Working along a nanobody loop against an acetyltransferase

Target, a GNAT family N-acetyltransferase from Undibacterium (possibly one domain of it): MLPVLIQAESPDHPDARLLLAELSARLVLLTGDSGQSSFCASDVQQDGACFVVARNPQGVPLACAAIRPGGQQVAELKRMYARPGQPGVAAQVLGWLEQQALQWGYRQICLAVRHSNPRAIAFYRKHGYAAIAPFGKYTESNLSLCMGKLLLPDNGVA
Starting binder, a nanobody (VHH) of 124 residues: QVQLQESGGGLVQAGGSLRLSCAASEHTSSINSVGWFRQAPGKEREFVAAINLAFDSTYYADSVKGRFTISRDNAKRTQYLQMSSLKPEDTAVYYCAASRLIIPSRDPDSWDYWGQGTQVTVSS

Predicted starting complex, target first:
Amino acid sequence: MLPVLIQAESPDHPDARLLLAELSARLVLLTGDSGQSSFCASDVQQDGACFVVARNPQGVPLACAAIRPGGQQVAELKRMYARPGQPGVAAQVLGWLEQQALQWGYRQICLAVRHSNPRAIAFYRKHGYAAIAPFGKYTESNLSLCMGKLLLPDNGVA
Amino acid sequence: QVQLQESGGGLVQAGGSLRLSCAASEHTSSINSVGWFRQAPGKEREFVAAINLAFDSTYYADSVKGRFTISRDNAKRTQYLQMSSLKPEDTAVYYCAASRLIIPSRDPDSWDYWGQGTQVTVSS
């Protein structure tokens, strides 16, 4: 497991802008839509929201993601991205945000991924996400698969 | 253990209406959504409708939107599926179900509790 430091910060930080630009370019290539219109810096300027960047010990940015309120007790995951060649970093960012969401009282995380992005779908399935009903703006289109995960504290095995 | 019991199934002519009911034997704080699935002979069990217990948000399969309405009476621990403009293609065993998810899954494997099913038959 690669050692990384994960910290909440502004999506306007230069490292964050770089990672977000890379994600947008990758999504255009994969799906035809950058996804950038569904997220802005003000989304994480509220209680129960944050944007994080993962860096290696040398301070190089490797990955980012955000959560924001998606409805009472549901957090929406946005802007998940890890640079190529960084095994396990996306998983560490996801786990960090899941723990933060649990601490803030969320009971479920939801997200949407284009059906044309099977690598992302496989990643979320590996980490316990399953298909859920369309939510929010995704009720108006079938281009995306909506996925979710129940957040359970120490008794989730039961 | 939560036990779910469906009622209200039967035979109806195309264009007709039926209301299904599902009663729960007890209330548990871990259940956040209730809903309906159906299974026609030789087919996979498929999602029909669900309602979230905290927000009353409703969810429908495309094939039933505008014709079916899910609702609930929390005091009676009962959910209802009002089915209108019924078609022969709606013929199936209808199952009520309950889930711990707030935004419910359309995958039956993600649902925690199930009723025994009630037959709905729509004649042409």

GNAT enzymes transfer an acetyl group from acetyl-CoA to their substrates. Every structure and every verdict on binding below came from computation; nothing was measured in a laboratory. Residues of both proteins are numbered sequentially along the chains shown.

The site on the target combined strand residues G70, G71, V74, Q108, C110, K149 and L150 with a loop running from A130 to F135. Much of that surface was nonpolar, with a few polar side chains such as Q72, Q73 and Q108, and some positive charge from R107, R125 and K149.

The nanobody met this site mostly through CDR3. Binder I103 sat deepest in nonpolar company, against target V74, C110, I132, A133 and F135. Its neighbor I102 lay over Q73, V74, R107 and Q108, and the backbones of both isoleucines hydrogen-bonded to Q108. Binder L101 and R100 rested on L150, while P104, S105 and R106 followed the target loop from A131 to P134. From CDR2, F55 touched Q72 and Y59 touched A133. Each step below made one swap in the template, meaning the best design so far.

The first step was R to L at position 106, in CDR3. The arginine had lain against target A133 and P134, with no acidic partner there for its charge. Incorporating this swap was predicted to boost affinity, by a plain margin, and L106 entered the template. The leucine rested on I132 and A133, and its backbone now hydrogen-bonded with that of A131. Elsewhere, the backbone of binder S29 gained a hydrogen bond to R107. A likely reason is that an uncharged, nonpolar side chain suits this nonpolar stretch better than a charged one.

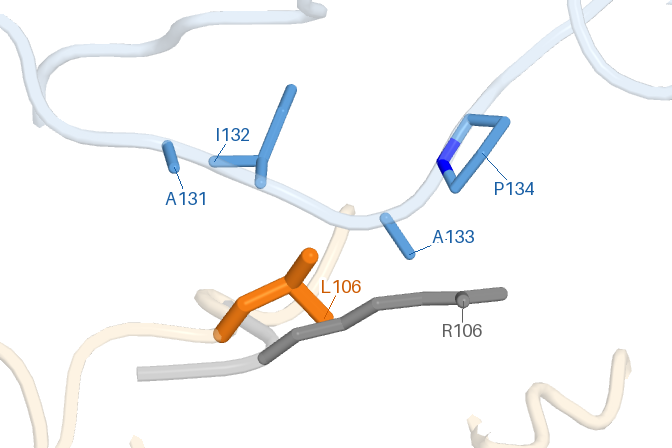
Binder position 106 with R to L, old side chain gray and new one orange, beside target residues A131, I132, A133 and P134 in blue. Only one of the repeated predictions is pictured each time, with dashes for its possible hydrogen bonds; only those that persist from model to model count as bonds in the text.

Next came P to T at position 104, two residues earlier in CDR3. The proline's recorded tie to the target was a hydrogen bond between its backbone and that of A133. The threonine variant was predicted to bind the target much worse, probably, so P104 stayed. The model could not place T104 reliably against the target. Threonine brings a polar hydroxyl to a mostly nonpolar neighborhood, which may be part of the trouble, though the contacts alone do not settle it.

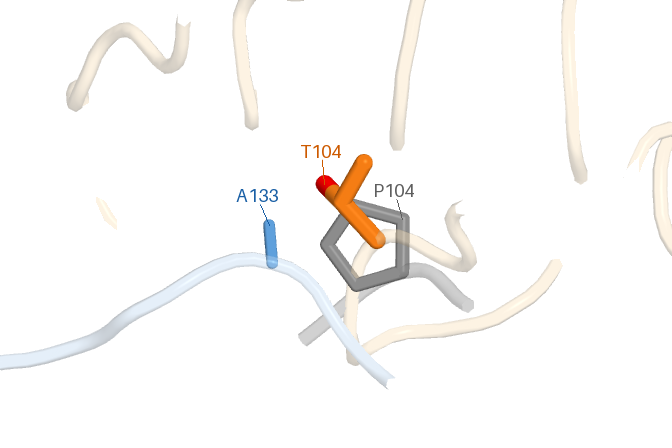
Binder position 104 with P to T, beside target residue A133.

The third step was D to E at position 107, near the end of the CDR3 contact stretch. The aspartate had made only slight contact with target A130 and A131. Looking at this swap, the predicted binding verdict was strongly favorable, and E107 joined the template. The glutamate formed a salt bridge with target R125, lay against A130 and A131, and used its side chain to hydrogen-bond to the backbone of A131. Both residues carry a negative charge, so the gain probably came from length: glutamate is one carbon longer, enough in the model to reach the arginine.

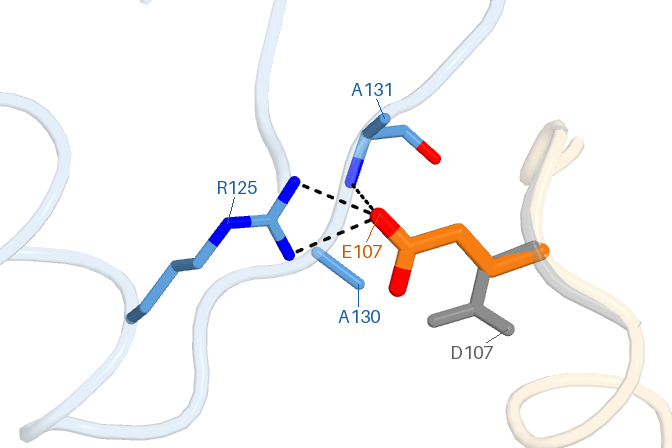
Binder position 107 with D to E, beside target residues R125, A130 and A131.

Then I to A was tried at position 103. This isoleucine filled the space between target C110, I132, A133 and F135, and its backbone hydrogen-bonded to Q108. Taken alone, the alanine variant may well bind the target far less tightly than the template, according to the prediction, so I103 was kept. With alanine there, the model gave no dependable placement for the residue. Alanine is nonpolar too, but much smaller, so it probably left space that isoleucine had filled.

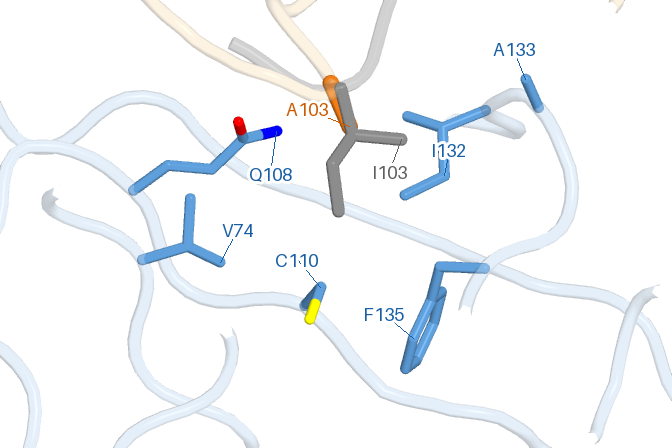
Binder position 103 with I to A, beside target residues V74, Q108, C110, I132, A133 and F135.

Position 104 came up again, this time with P to A. The proline still held its backbone-to-backbone hydrogen bond with target A133. Incorporating alanine was predicted to boost affinity by a wide margin, and A104 replaced P104 in the template. The bond to A133 remained. The new contacts appeared in CDR2 instead: binder A54 touched Q72, and F55 reached G71 and V74. Alanine is small and lacks proline's rigid ring, so the loop may have settled more comfortably, but the contacts do not show how a change at 104 led to gains in CDR2.

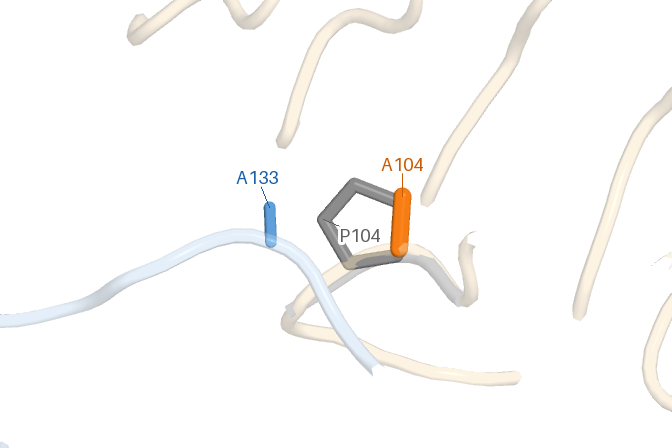
Binder position 104 with P to A, beside target residue A133.

Threonine was then tried at the same position from the new starting point, as A to T at position 104. The alanine it replaced kept the backbone hydrogen bond with target A133. The threonine variant was predicted to bind the target far worse, probably, and A104 stayed. Again T104 had no reliable placement. Threonine is both bulkier and more polar than alanine, and either property could be at fault.

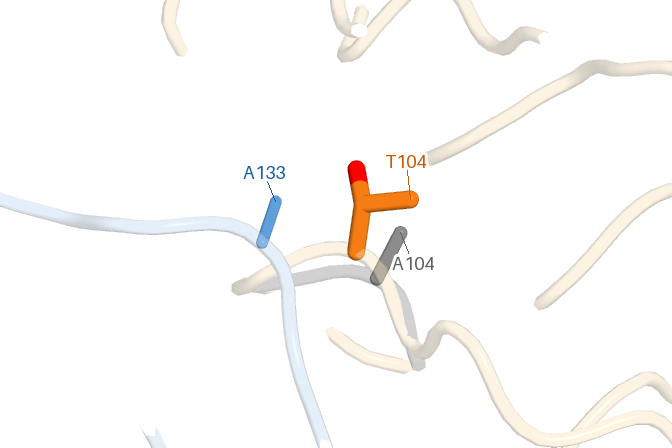
Binder position 104 with A to T, beside target residue A133.

The next swap, L to R at position 106, restored the residue the starting design had carried. In the template, L106 touched target A131 and I132 and shared a backbone hydrogen bond with A131. Looking at the return to arginine, the predicted verdict was strongly unfavorable, and L106 was retained. The model could no longer settle the residue against the target. The likely reason mirrors the first step: a long, charged side chain fits poorly beside alanine and isoleucine.

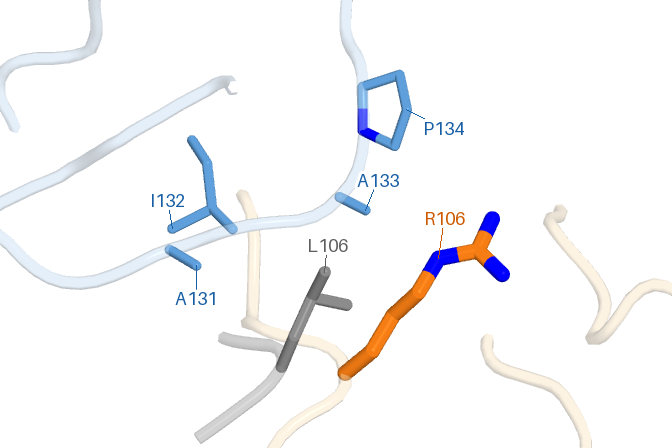
Binder position 106 with L to R, beside target residues A131, I132, A133 and P134.

At position 105 the swap was S to E. The serine's side chain hydrogen-bonded to the backbone of target A131. Taken alone, the glutamate variant may well bind the target far less tightly than the template, by the same kind of prediction, so S105 stayed. E105 lost that hydrogen bond and lay against I132, a nonpolar partner for a charged residue. Nearby, binder E107 lost its salt bridge with R125 and its contact with A130, and R100 lost L150, although I102 gained R107. The larger, charged side chain probably disturbed an arrangement that small serine had allowed.

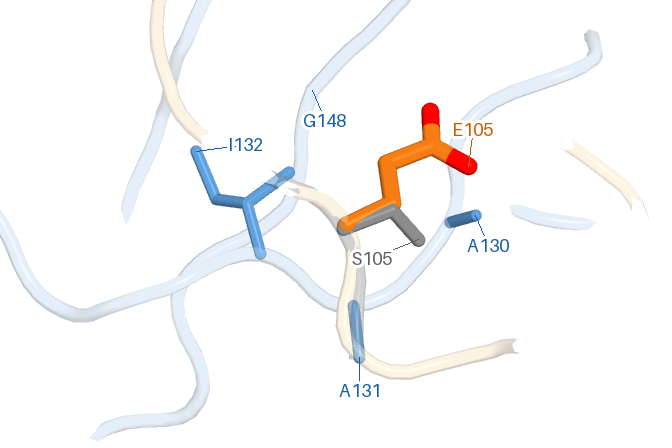
Binder position 105 with S to E, beside target residues A130, A131, I132 and G148.

The following step moved to CDR2, with A to V at position 54. The alanine rested against target Q72. Incorporating valine was predicted to reduce affinity by a wide margin, and A54 was kept. Valine still touched Q72, but contacts made by other binder residues disappeared: F55 and I103 each lost V74, and I102 lost Q72. Valine is only modestly larger than alanine, yet its extra bulk may have been enough to push those neighbors out of place.

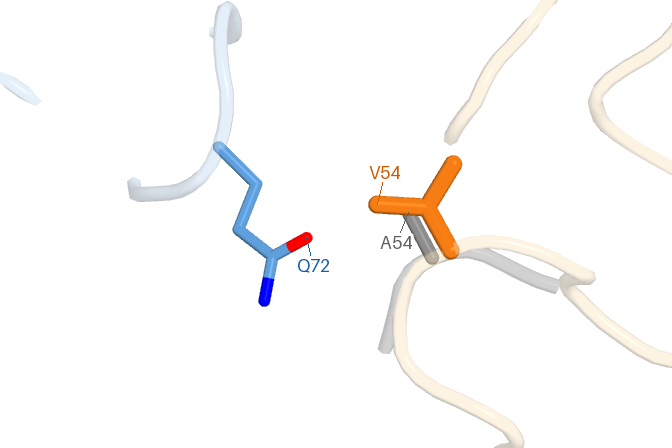
Binder position 54 with A to V, beside target residue Q72.

Back in CDR3, I to T was tried at position 102. The isoleucine covered target Q72, Q73 and V74, while its backbone hydrogen-bonded to Q108. The threonine variant was predicted to bind the target much worse, probably, so I102 remained. The backbone bond to Q108 survived, and T102's side chain even gained a hydrogen bond to the backbone of Q72, but of the earlier side-chain packing only V74 was left. The new polar bond apparently did not repay the lost nonpolar contact.

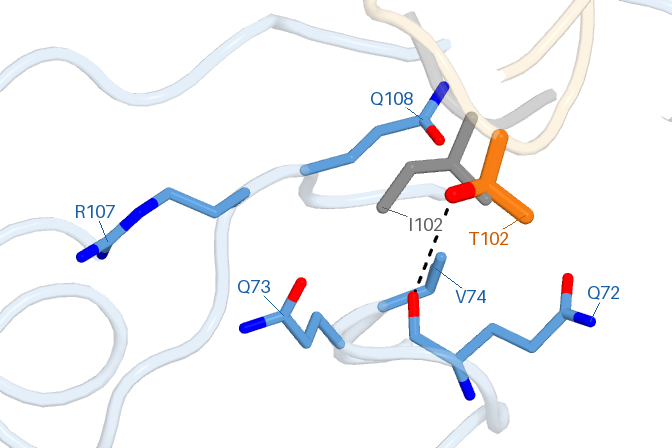
Binder position 102 with I to T, beside target residues Q72, Q73, V74, R107 and Q108.

At position 101 the swap was L to Y. The leucine touched target Q108 and L150. Looking at this swap, the predicted binding verdict was neutral, and the template kept L101. Tyrosine held on to L150 and exchanged Q108 for I132, while binder I102 lost its contact with Q72. Both side chains are large and can cover nonpolar surface, which may be why the exchange roughly balanced.

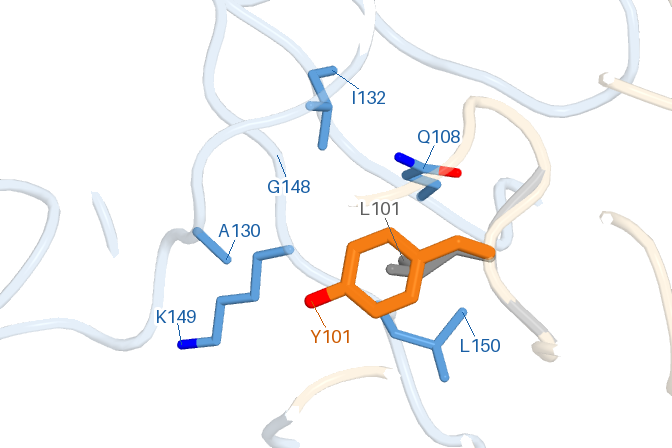
Binder position 101 with L to Y, beside target residues Q108, A130, I132, G148, K149 and L150.

Position 106 returned with L to H. As before, the leucine lay on target A131 and I132 and held its backbone hydrogen bond with A131. Taken alone, the histidine variant may well bind the target far less tightly than the template, the prediction suggested, and L106 stayed. H106 found no trustworthy position in the model. Histidine is polar, so it was probably a poor match for a spot that had favored a purely nonpolar side chain.

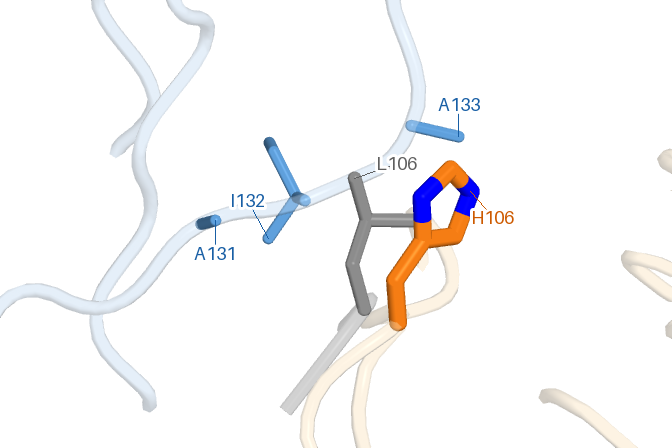
Binder position 106 with L to H, beside target residues A131, I132 and A133.

The next swap, S to D at position 29, lay in CDR1. In the current template the serine had no steady contact with the target; the hydrogen bond to R107 seen after the first step had not persisted. Incorporating aspartate was predicted not to alter affinity appreciably, and S29 was kept. D29 made no steady contact either. Its negative charge evidently found no firm partner, which fits the flat result.

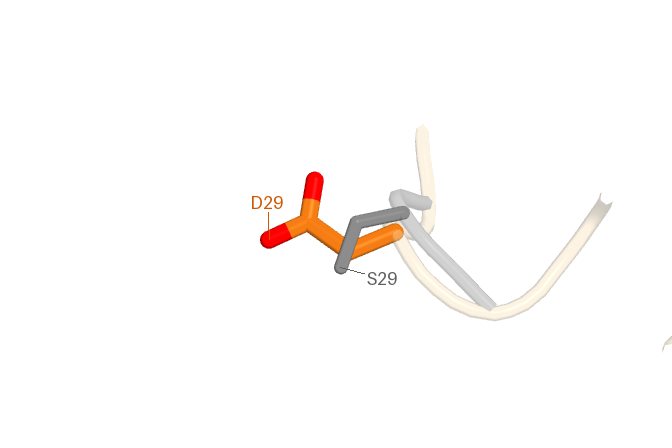
Binder position 29 with S to D, where no target residue is close enough to be drawn.

Position 103 was then revisited with I to T. The isoleucine was touching target V74, C110, I132, A133 and F135, with its backbone bonded to Q108. The threonine variant was predicted to bind the target far worse, probably, so I103 stayed. The model offered no dependable placement for T103. Threonine is branched like isoleucine but smaller and polar, and both differences probably count against it among these mostly nonpolar partners.

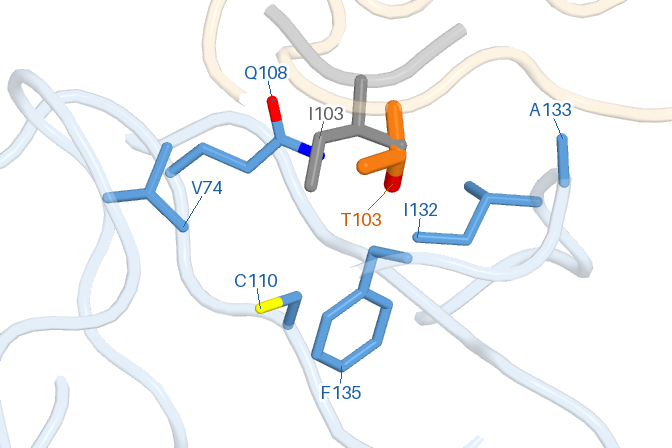
Binder position 103 with I to T, beside target residues V74, Q108, C110, I132, A133 and F135.

Then L to P was tried at position 106, where leucine still held its contacts with target A131 and I132 and its backbone bond with A131. Looking at this swap, the predicted verdict was strongly unfavorable, and L106 was kept. P106 could not be placed with confidence. Proline is nonpolar, so polarity cannot be the explanation here; its rigid ring, which restricts the backbone, is the likelier cause.

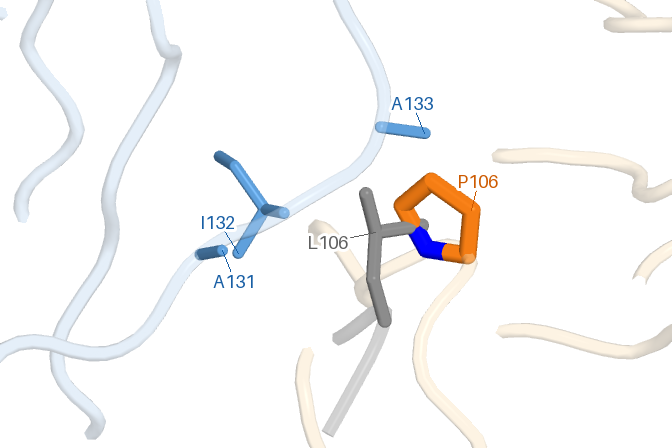
Binder position 106 with L to P, beside target residues A131, I132 and A133.

That was the last step. The best design overall carried three changes from the start, P104A, R106L and D107E, and was predicted to bind far better than the starting nanobody. Final binder: QVQLQESGGGLVQAGGSLRLSCAASEHTSSINSVGWFRQAPGKEREFVAAINLAFDSTYYADSVKGRFTISRDNAKRTQYLQMSSLKPEDTAVYYCAASRLIIASLEPDSWDYWGQGTQVTVSS

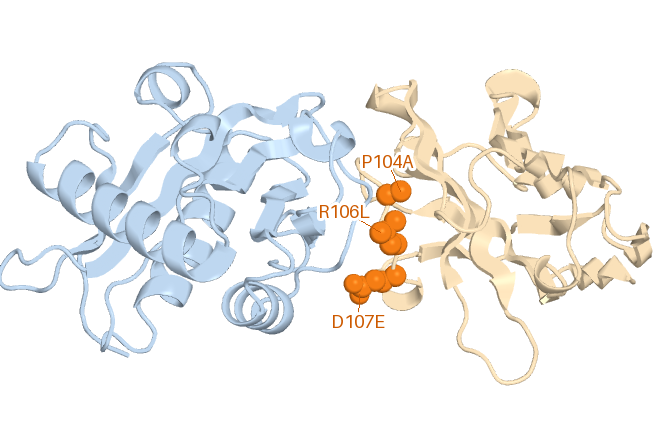
The whole final complex, target pale blue and binder pale orange, with the side chains that differ from the start, A104, L106 and E107, as orange spheres.

What this target appears to want is a CDR3 that lies closely along its A130 to F135 loop. The predictions favor isoleucine at binder positions 102 and 103. At 103, both a smaller nonpolar residue and a polar one fared far worse; at 102, only threonine was tried, and it also fared far worse. Position 101 looks more tolerant, since leucine and tyrosine came out about even.

At 104 the predictions favor small alanine over proline, and advise against threonine, which failed from both. At 105, serine's small side chain and its hydrogen bond to A131 look worth keeping, and glutamate looks worth avoiding. At 106, leucine is favored: arginine and histidine suggest avoiding charge or polarity, and proline suggests avoiding a rigid backbone. At 107, an acid long enough to reach R125 is favored, so glutamate over aspartate.

In CDR2, alanine at 54 is favored over bulkier valine, leaving room for F55 to rest on G71, Q72 and V74. Position 29 made no steady contact in the final model, and a charge there changed little. Y59 and R100 also touch the target, but no swap tested them, so their importance remains open.